# Design review: a minibinder for a bacterial ASCH domain-containing protein

The starting design was an 85-residue minibinder that lay against its target, a bacterial ASCH domain-containing protein, through helices 3 and 4 and a C-terminal tail.

Target sequence: MNSRRNSIEIVWSNYLNLIGENESTTKLKYNSWSFGDNKELADELVDIVLRGEKTATTSLYCLYEIENENLPKANDLGIVTDFDGNAKCVIKTNKVSVLPFLEVNAEFAYKEGEGDKSLEYWREGHINFFNRLLKELDMHFSEDMLVVCEEFEIVYK

Starting binder sequence: SVNNYVEFSEEEARRFAELVREHFKDVPELSEEEVREQLKKSGIQHQLRAVMRYVYEKYGLPFIELFFLLKEVVGPDEFSLRQRL

Modelled complex:
């Protein structure tokens, strides 16, 4: 418990110091996550964020509904970790779009920074990923399902 | 600290095993130790999902209900079904 939170709390404290926020009185909040569903993917994706190649991410809209959770919004702060939970950076969400998966375009796929950065590579990877994710829920991925597309920037690393 | 290896607490493991046994009635064998073994995976999101997958696969219990039980143990801000790529 404590160790899986130590690097995240340290990075958060350092970010607050950077921007002049008092940790004991701040109203700023964050969420933390690693990308993907396995070590190789999580570690690679945070690495391309750190290199400036990945400035966007995609998730399934239906999971926000299932959890009864609010969608992400502009100015939300996130702490991205590697697979093992080591905090690597703080990002700030700049834009959120909700649209059918099949309508995601090449410009957005390029911002996700994966592979050759093509839409075709992006689609194959995401279809495979969403099918794996939904299998555990006894659901099937369909390309007309809504996705949540977030664009972000690093604000601390 | 040299020994700052941290695991999902024994209390959280015990509580989750208890809630699953209480909620489903058909899993009297789910033990605190089983839960702890699955919790040794890295990262809180992956540890919690690994536990849920283990229980889902071994005992055939519905993943979404397990999610809400585990969220009750760890708190609403610690765990999510949402995964970003």
């Amino acid at each position: 418990m404590n160790s899986r939170r130590n690097s995240i709390e340290i990075v958060w404290s350092n970010y607050l110091n950077l921007i002049g926020e008092n940790e004991s009185t701040t109203k700023l909040k964050y969420n933390s996550w690693s990308f993907g569903d396995n070590k190789e993917l999580a570690d690679e994706l945070v690495d391309i964020v750190l290199r400036g190649e990945k400035t966007a991410t995609t998730s399934l809209y239906c999971l926000y509904e299932i959890e009864n959770e609010n969608l992400p919004k502009a100015n939300d702060l996130g702490i991205v970790t590697d697979f093992d939970g080591n905090a690597k950076c703080v990002i700030k969400t700049n834009k959120v779009s909700v649209l059918p998966f099949l309508e995601v375009n090449a410009e957005f796929a390029y911002k996700e920074g994966e592979g050759d950065k093509s839409l075709e590579y992006w689609r194959e990877g995401h279809i495979n990923f969403f099918n794996r994710l939904l299998k555990e829920l006894d659901m099937h991925f369909s390309e007309d399902m809504l996705v949540v597309c977030e664009e972000f920037e690093i604000v601390y690393k | 600290s040299v020994n700052n290896y941290v695991e999902f607490s024994e209390e959280e493991a015990r509580r989750f095993a208890e809630l699953v046994r209480e909620h489903f009635k058909d899993v009297p064998e789910l033990s605190e130790e089983e839960v702890r073994e699955q919790l040794k995976k890295s990262g809180i999101q992956h540890q919690l999902r690994a536990v849920m997958r283990y229980v889902y696969e071994k005992y055939g219990l519905p993943f979404i209900e397990l999610f809400f039980l585990l969220k009750e143990v760890v708190g609403p801000d610690e765990f999510s079904l949402r995964q970003r790529l």

Binder helix 3 offered arginines to target E136, while helix 4 covered target L137 and reached E67. The tail ran from L81, beside target E67, to L85, which sat in a largely hydrophobic pocket. All structures and outcomes here were computed, with each verdict set by a predicted interface score rather than an experiment. Each candidate was built from and compared with the best design so far, called the reference.

## I64M

Binder I64, on helix 4, rested against target L137. Changing it to methionine left the score about level, and the starting design remained the reference. M64 reached target I66 as well as L137, but hydrogen bonds from binder Y56 and S80 disappeared, possibly offsetting the added packing.

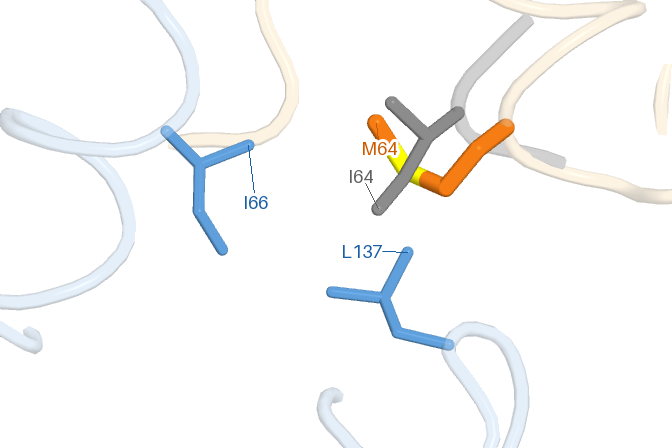
I64M beside target I66 and L137, with the old side chain in gray, the new one in orange and target residues in blue. The close-ups each come from a single predicted structure, whose polar contacts are dashed; the text goes by what most predictions agree on, which may be fewer bonds.

## V6F and L85F

Binder V6, in the N-terminal loop, only grazed target M1 and R4. L85 occupied the pocket formed by target L41, L45, H126 and F129, its backbone hydrogen-bonded to K54, T57 and T58. The calculation was indifferent to the two phenylalanines, and neither was kept. F6 stayed peripheral, while F85 added target E114 and G125, suggesting that the pocket had room for a ring.

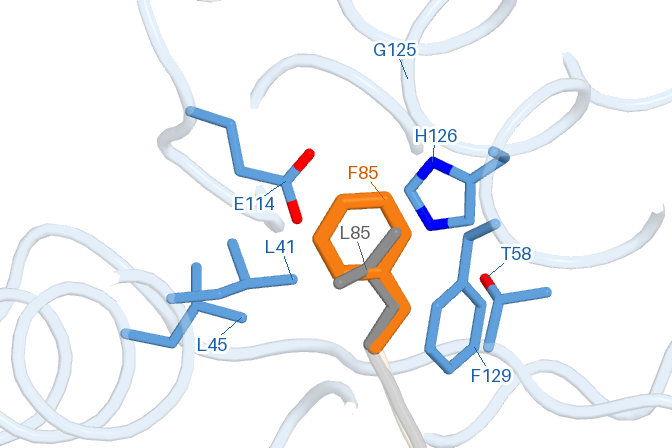
L85F among target L41, L45, E114, G125, H126 and F129.

## I44L and Y56F

On binder helix 3, I44 touched target R4 and Y56 hydrogen-bonded to target D138. Predicted binding was essentially unchanged by this pair, so the reference stood. Neither L44 nor F56, which lacks the bonding hydroxyl, held a steady contact. The original interactions probably contributed little.

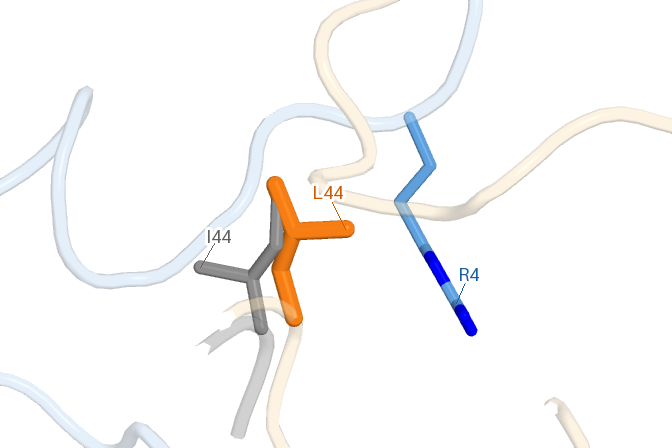
I44L shown with target R4.

## R82M and L85I

In the binder tail, R82 lay against target L63, Y64 and E69 and formed a salt bridge with E67, while L85 filled the pocket. The candidate scored on a par with the reference and was not retained. M82 settled against target S59 and Y64. I85 preserved the backbone hydrogen bonds but exchanged target L41 and L45 for F130. New contacts elsewhere, including binder Q45 with target S34, may have balanced the lost salt bridge.

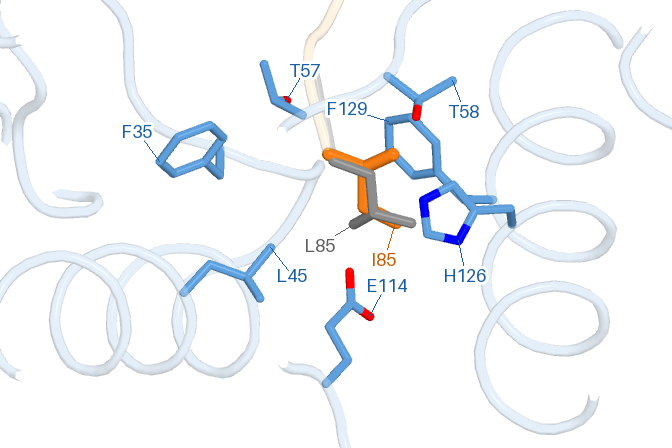
L85I among target F35, L45, T57, T58, H126 and F129.

## Y56K and R82W

These mutations replaced the binder tyrosine that bonded to target D138 and the arginine paired with target E67. The calculation favored the candidate, which became the reference. K56 formed a salt bridge with target D138 and leaned on E136, while W82 lay against target W33 and Y64. A cation beside acidic residues and an indole among aromatics were both plausible gains, but their contributions could not be separated.

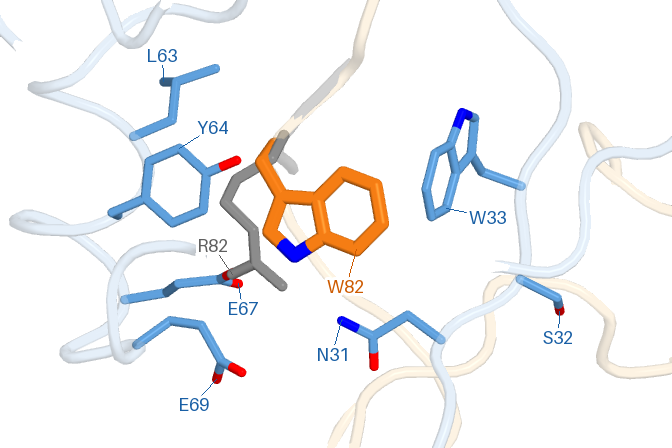
R82W with target W33, L63, Y64, E67 and E69.

## E7Q and L85F

Binder E7, in the N-terminal loop, touched target N2, and its mutation accompanied another substitution of the pocket leucine by phenylalanine. Predicted binding was weaker, and both were dropped. Q7 merely brushed target R4. F85 made the same contacts as before, but binder W82 lost target W33, and binder Y5 and I44 also lost contacts. Since L85F had been tolerated earlier, E7Q or a poor fit between F85 and the new background could have been responsible.

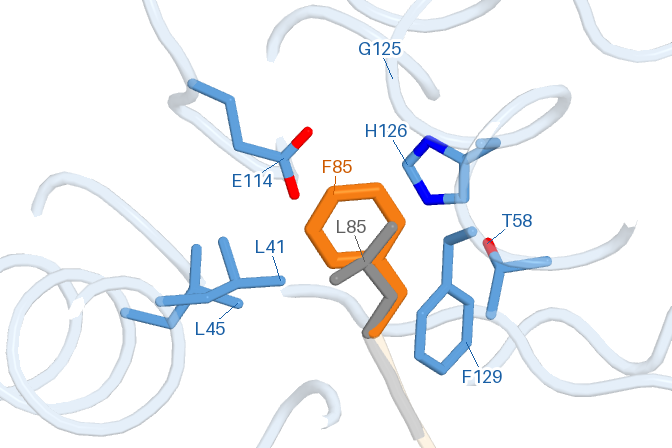
L85F surrounded by target L41, L45, E114, G125, H126 and F129.

## R49Q and R84L

Binder R49, on helix 3, by now only skimmed target L133 and E136. Tail residue R84 lay against target W33, F35 and T57, with a backbone hydrogen bond to G36 and a salt bridge to E150. The candidate was inferior by the score and was set aside. Neither new residue held a steady contact, and the binder shifted on the target. Loss of the extensively engaged R84 was the likelier cause, although it was not tested alone.

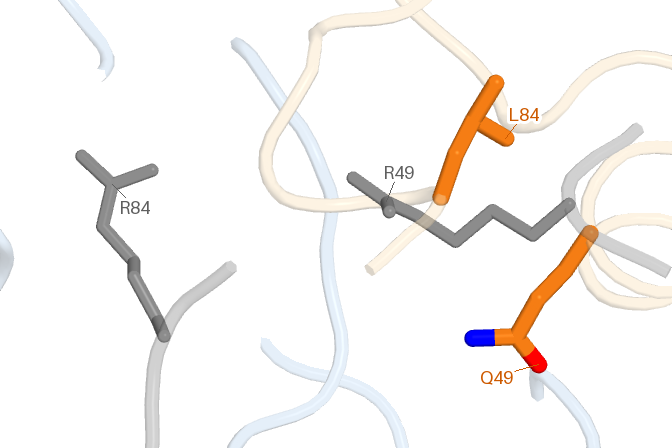
R84L and R49Q, with the old binder laid onto the new pose.

## S42G

Binder S42, in the loop before helix 3, had no stable contact with the target. Glycine here gave stronger predicted binding and was carried forward. G42 itself only grazed target F83 and D84, but neighboring G43 gained a backbone-to-backbone hydrogen bond with target F83, and binder Q45 and H46 bonded to target S34. Glycine's conformational freedom probably let the loop settle closer.

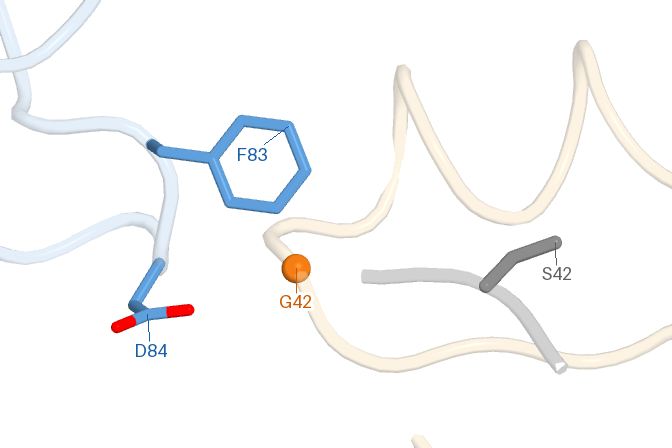
S42G near target F83 and D84, with the old binder laid onto the new pose.

## K56I and L85M

Binder K56 supplied the salt bridge to target D138, and L85 was still seated in the pocket. The calculation disfavored replacing them in this way, leaving the reference in place. I56 made no steady contact. M85 kept the backbone bonds and reached target G125 but no longer touched L45. Either the missing charge or the altered pocket fit could have explained the decline.

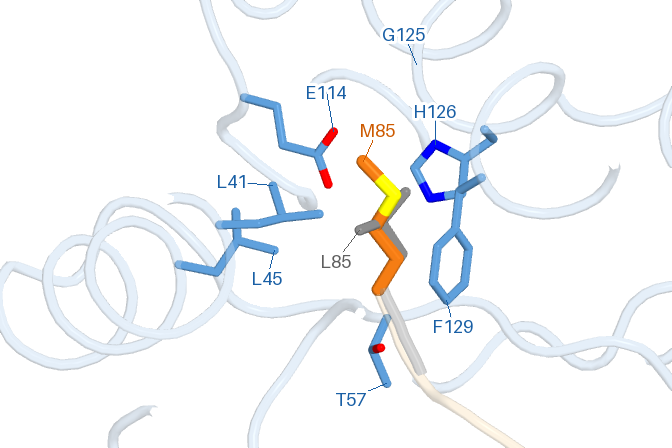
L85M among target L41, L45, G125, H126 and F129.

## R53M and L85N

This candidate changed binder R53, the helix 3 salt-bridge partner of target E136, together with the pocket leucine. It was inferior by the score and was not kept. M53 still touched target E136 but could not pair with its charge. N85 hydrogen-bonded to target H126 while losing L41 and L45. That bond probably failed to repay the combined loss of a salt bridge and hydrophobic packing.

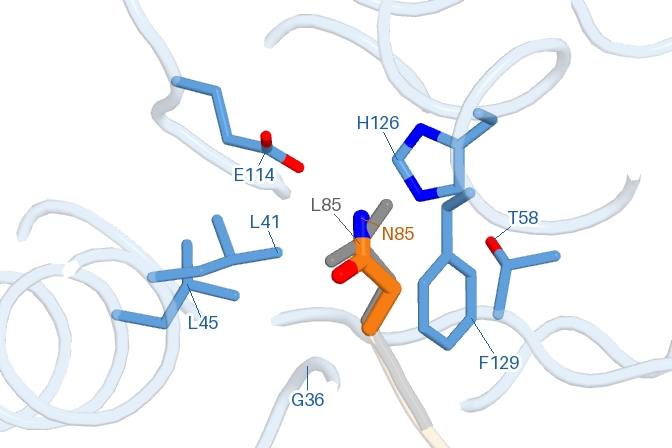
L85N with target L41, L45, T58, H126 and F129.

## K41I and K71L

Binder K41, in the loop before helix 3, lightly touched target F83, and K71 on helix 4 formed a salt bridge with target E67. The score hardly moved, and the reference was unchanged. I41 packed against target F83, whereas L71 lost steady contact. A hydrophobic gain may have canceled an electrostatic loss, or both may have been minor.

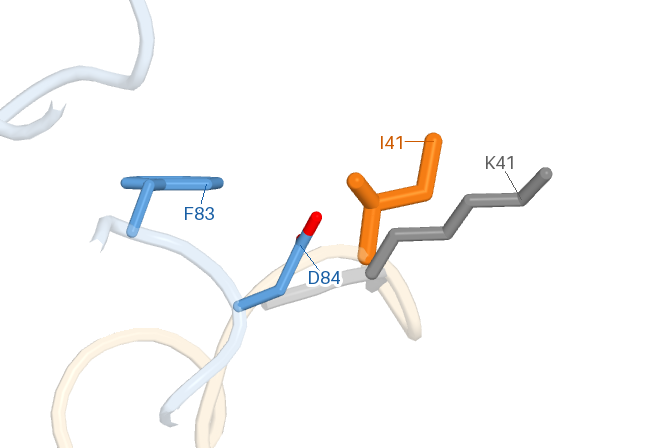
K41I beside target F83 and D84.

## G43I and L85Q

Binder G43 held its loop to target F83 through a backbone hydrogen bond, while L85 tied the tail into the pocket. Predicted binding was far weaker with these mutations, and they were discarded. I43 touched target G85 but lost the F83 bond, and nearby binder I44, Q45 and H46 each lost an interaction. Q85 retained the pocket contacts and bonded to target E114. A branched residue may have distorted the loop, and burying a polar amide may have added a cost.

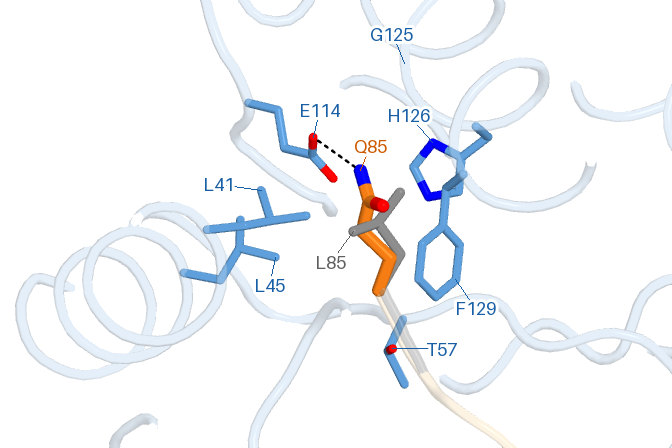
L85Q among target L41, L45, E114, H126 and F129.

## Y5A

Binder Y5, in the N-terminal loop, made only glancing contact with target S3. Trimming it to alanine was neutral by the score and was not adopted. A5 brushed target D84, and binder E78 lost its salt bridges to target R4 and R5. Neither the ring nor those bridges appeared essential.

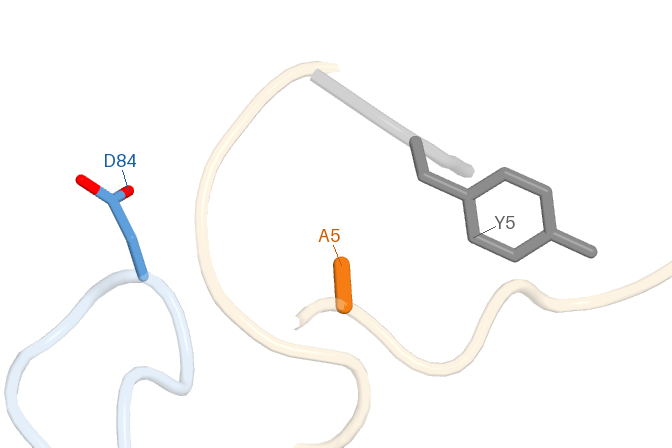
Y5A near target D84, with the old binder laid onto the new pose.

## F63Y and E78G

Binder F63, on helix 4, covered target E136 and L137, while E78, in the loop leading into the tail, paired with target R4 and R5. The candidate was superior by the score and became the reference. Y63 kept the same partners, and G78 had none. Elsewhere, binder N4 gained hydrogen bonds to target N6 and E9. The local contacts did not explain the improvement, though a more flexible tail or the newly engaged N-terminus might have helped.

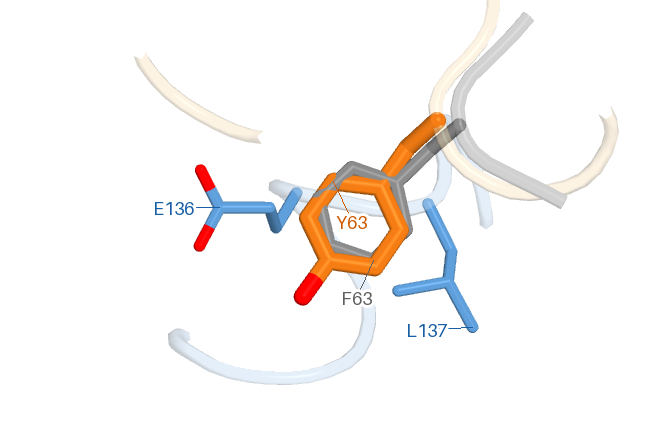
F63Y against target E136 and L137.

## W82R

Binder W82, then lying against target N31, W33 and Y64, was returned to arginine. Predicted binding stayed about the same, so the reference kept tryptophan. R82 recovered its original contacts, including the salt bridge to target E67. The position seemed to support either aromatic packing or charge pairing. This hinted that K56 had mattered in the earlier joint gain, although the background had since changed.

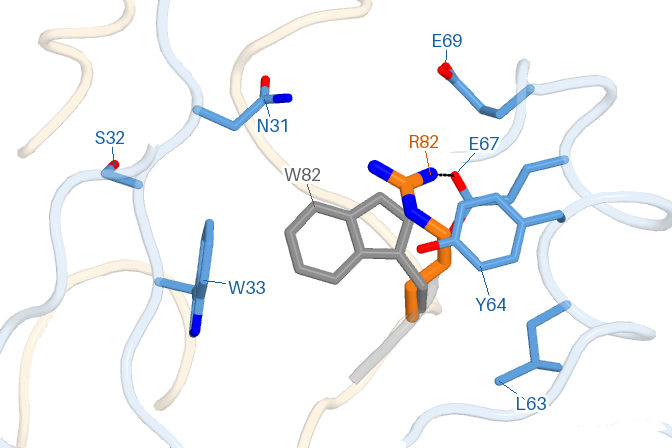
W82R with target N31, W33, Y64, E67 and E69.

## Q83Y

Binder Q83, in the tail, rested on target F129 and L133. The calculation showed no clear preference for tyrosine, and glutamine stayed. Y83 extended to target G36 and D37, but binder N4 lost its bond to target N6 and binder W82 lost target N31. The broader local contact may have been offset by those losses.

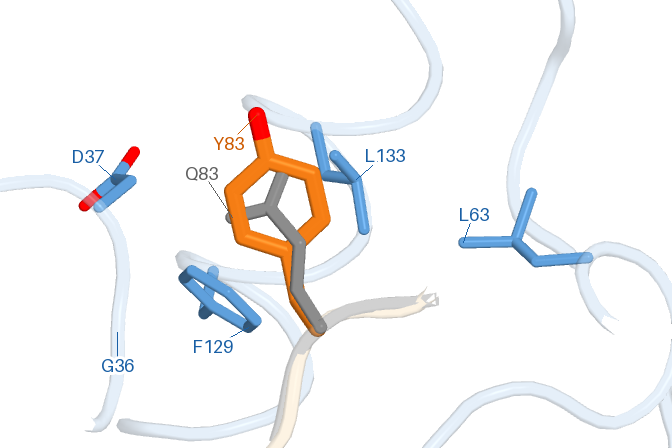
Q83Y among target G36, D37, F129 and L133.

## N3A and L81R

Binder N3, near the N-terminus, only skimmed target I8 and Y30. Tail residue L81 nestled against target L63, I66 and E67, with a backbone hydrogen bond to E67. The calculation strongly disfavored the pair, and neither was kept. A3 had no steady contact, R81 moved to target P72 and a salt bridge with D76, and the pose shifted, breaking the bridge between binder K71 and target E67. Loss of a hydrophobic anchor at 81 was the most plausible cause, though N3A could not be excluded.

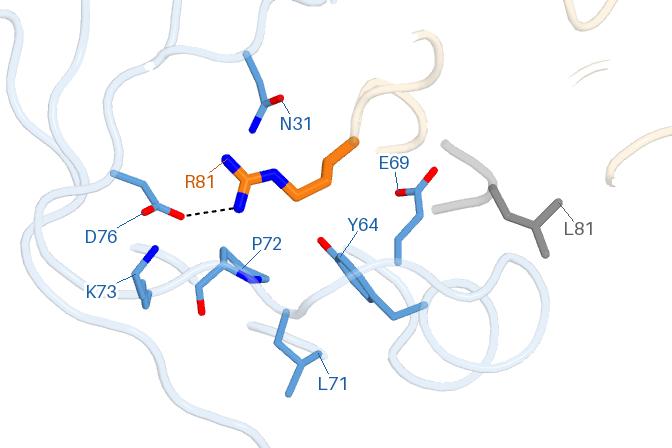
L81R with target Y64, E69, P72 and D76, the old binder laid onto the new pose.

## The resulting design and what the target favors

The best design carried S42G, Y56K, F63Y, E78G and R82W. It was far superior to the start by the score, and its interface was predicted with confidence.

Final binder sequence: SVNNYVEFSEEEARRFAELVREHFKDVPELSEEEVREQLKKGGIQHQLRAVMRYVKEKYGLPYIELFFLLKEVVGPDGFSLWQRL

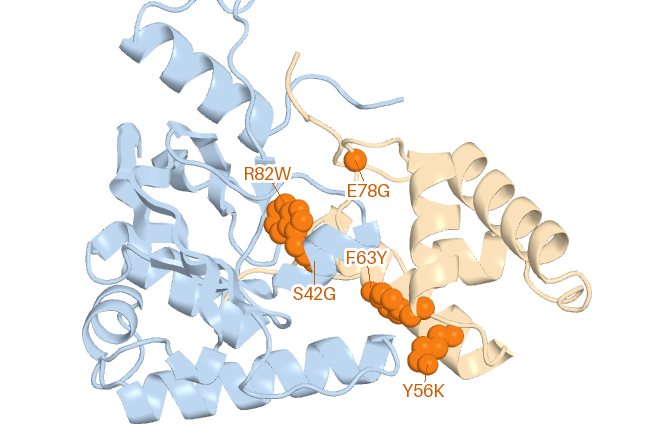
The whole final complex, with the target in pale blue, the binder in pale orange and side chains that differ from the start as orange spheres.

The predictions favored a binder tail anchored by leucine at 81 against target L63 and I66, arginine at 84 paired with target E150, and leucine at 85 in the pocket, its backbone bonded to target K54, T57 and T58. Phenylalanine and isoleucine at 85 each appeared in a neutral candidate, but no replacement there accompanied a gain. Binder position 82 accepted tryptophan or arginine, and 83 accepted glutamine or tyrosine.

Beyond the tail, the favored binder had glycines at 42 and 43 beside target F83, positive side chains at 53 and 56 facing target E136 and D138, and aromatic or aliphatic packing from 63 and 64 over target L137. The disfavored mutations all came in pairs, so the cautions remained inferences. The predictions argued against a charge at 81, a bulky residue at 43, an amide or possibly methionine at 85, and the replacement of the positive side chains at 53, 56 or 84 with hydrophobic ones.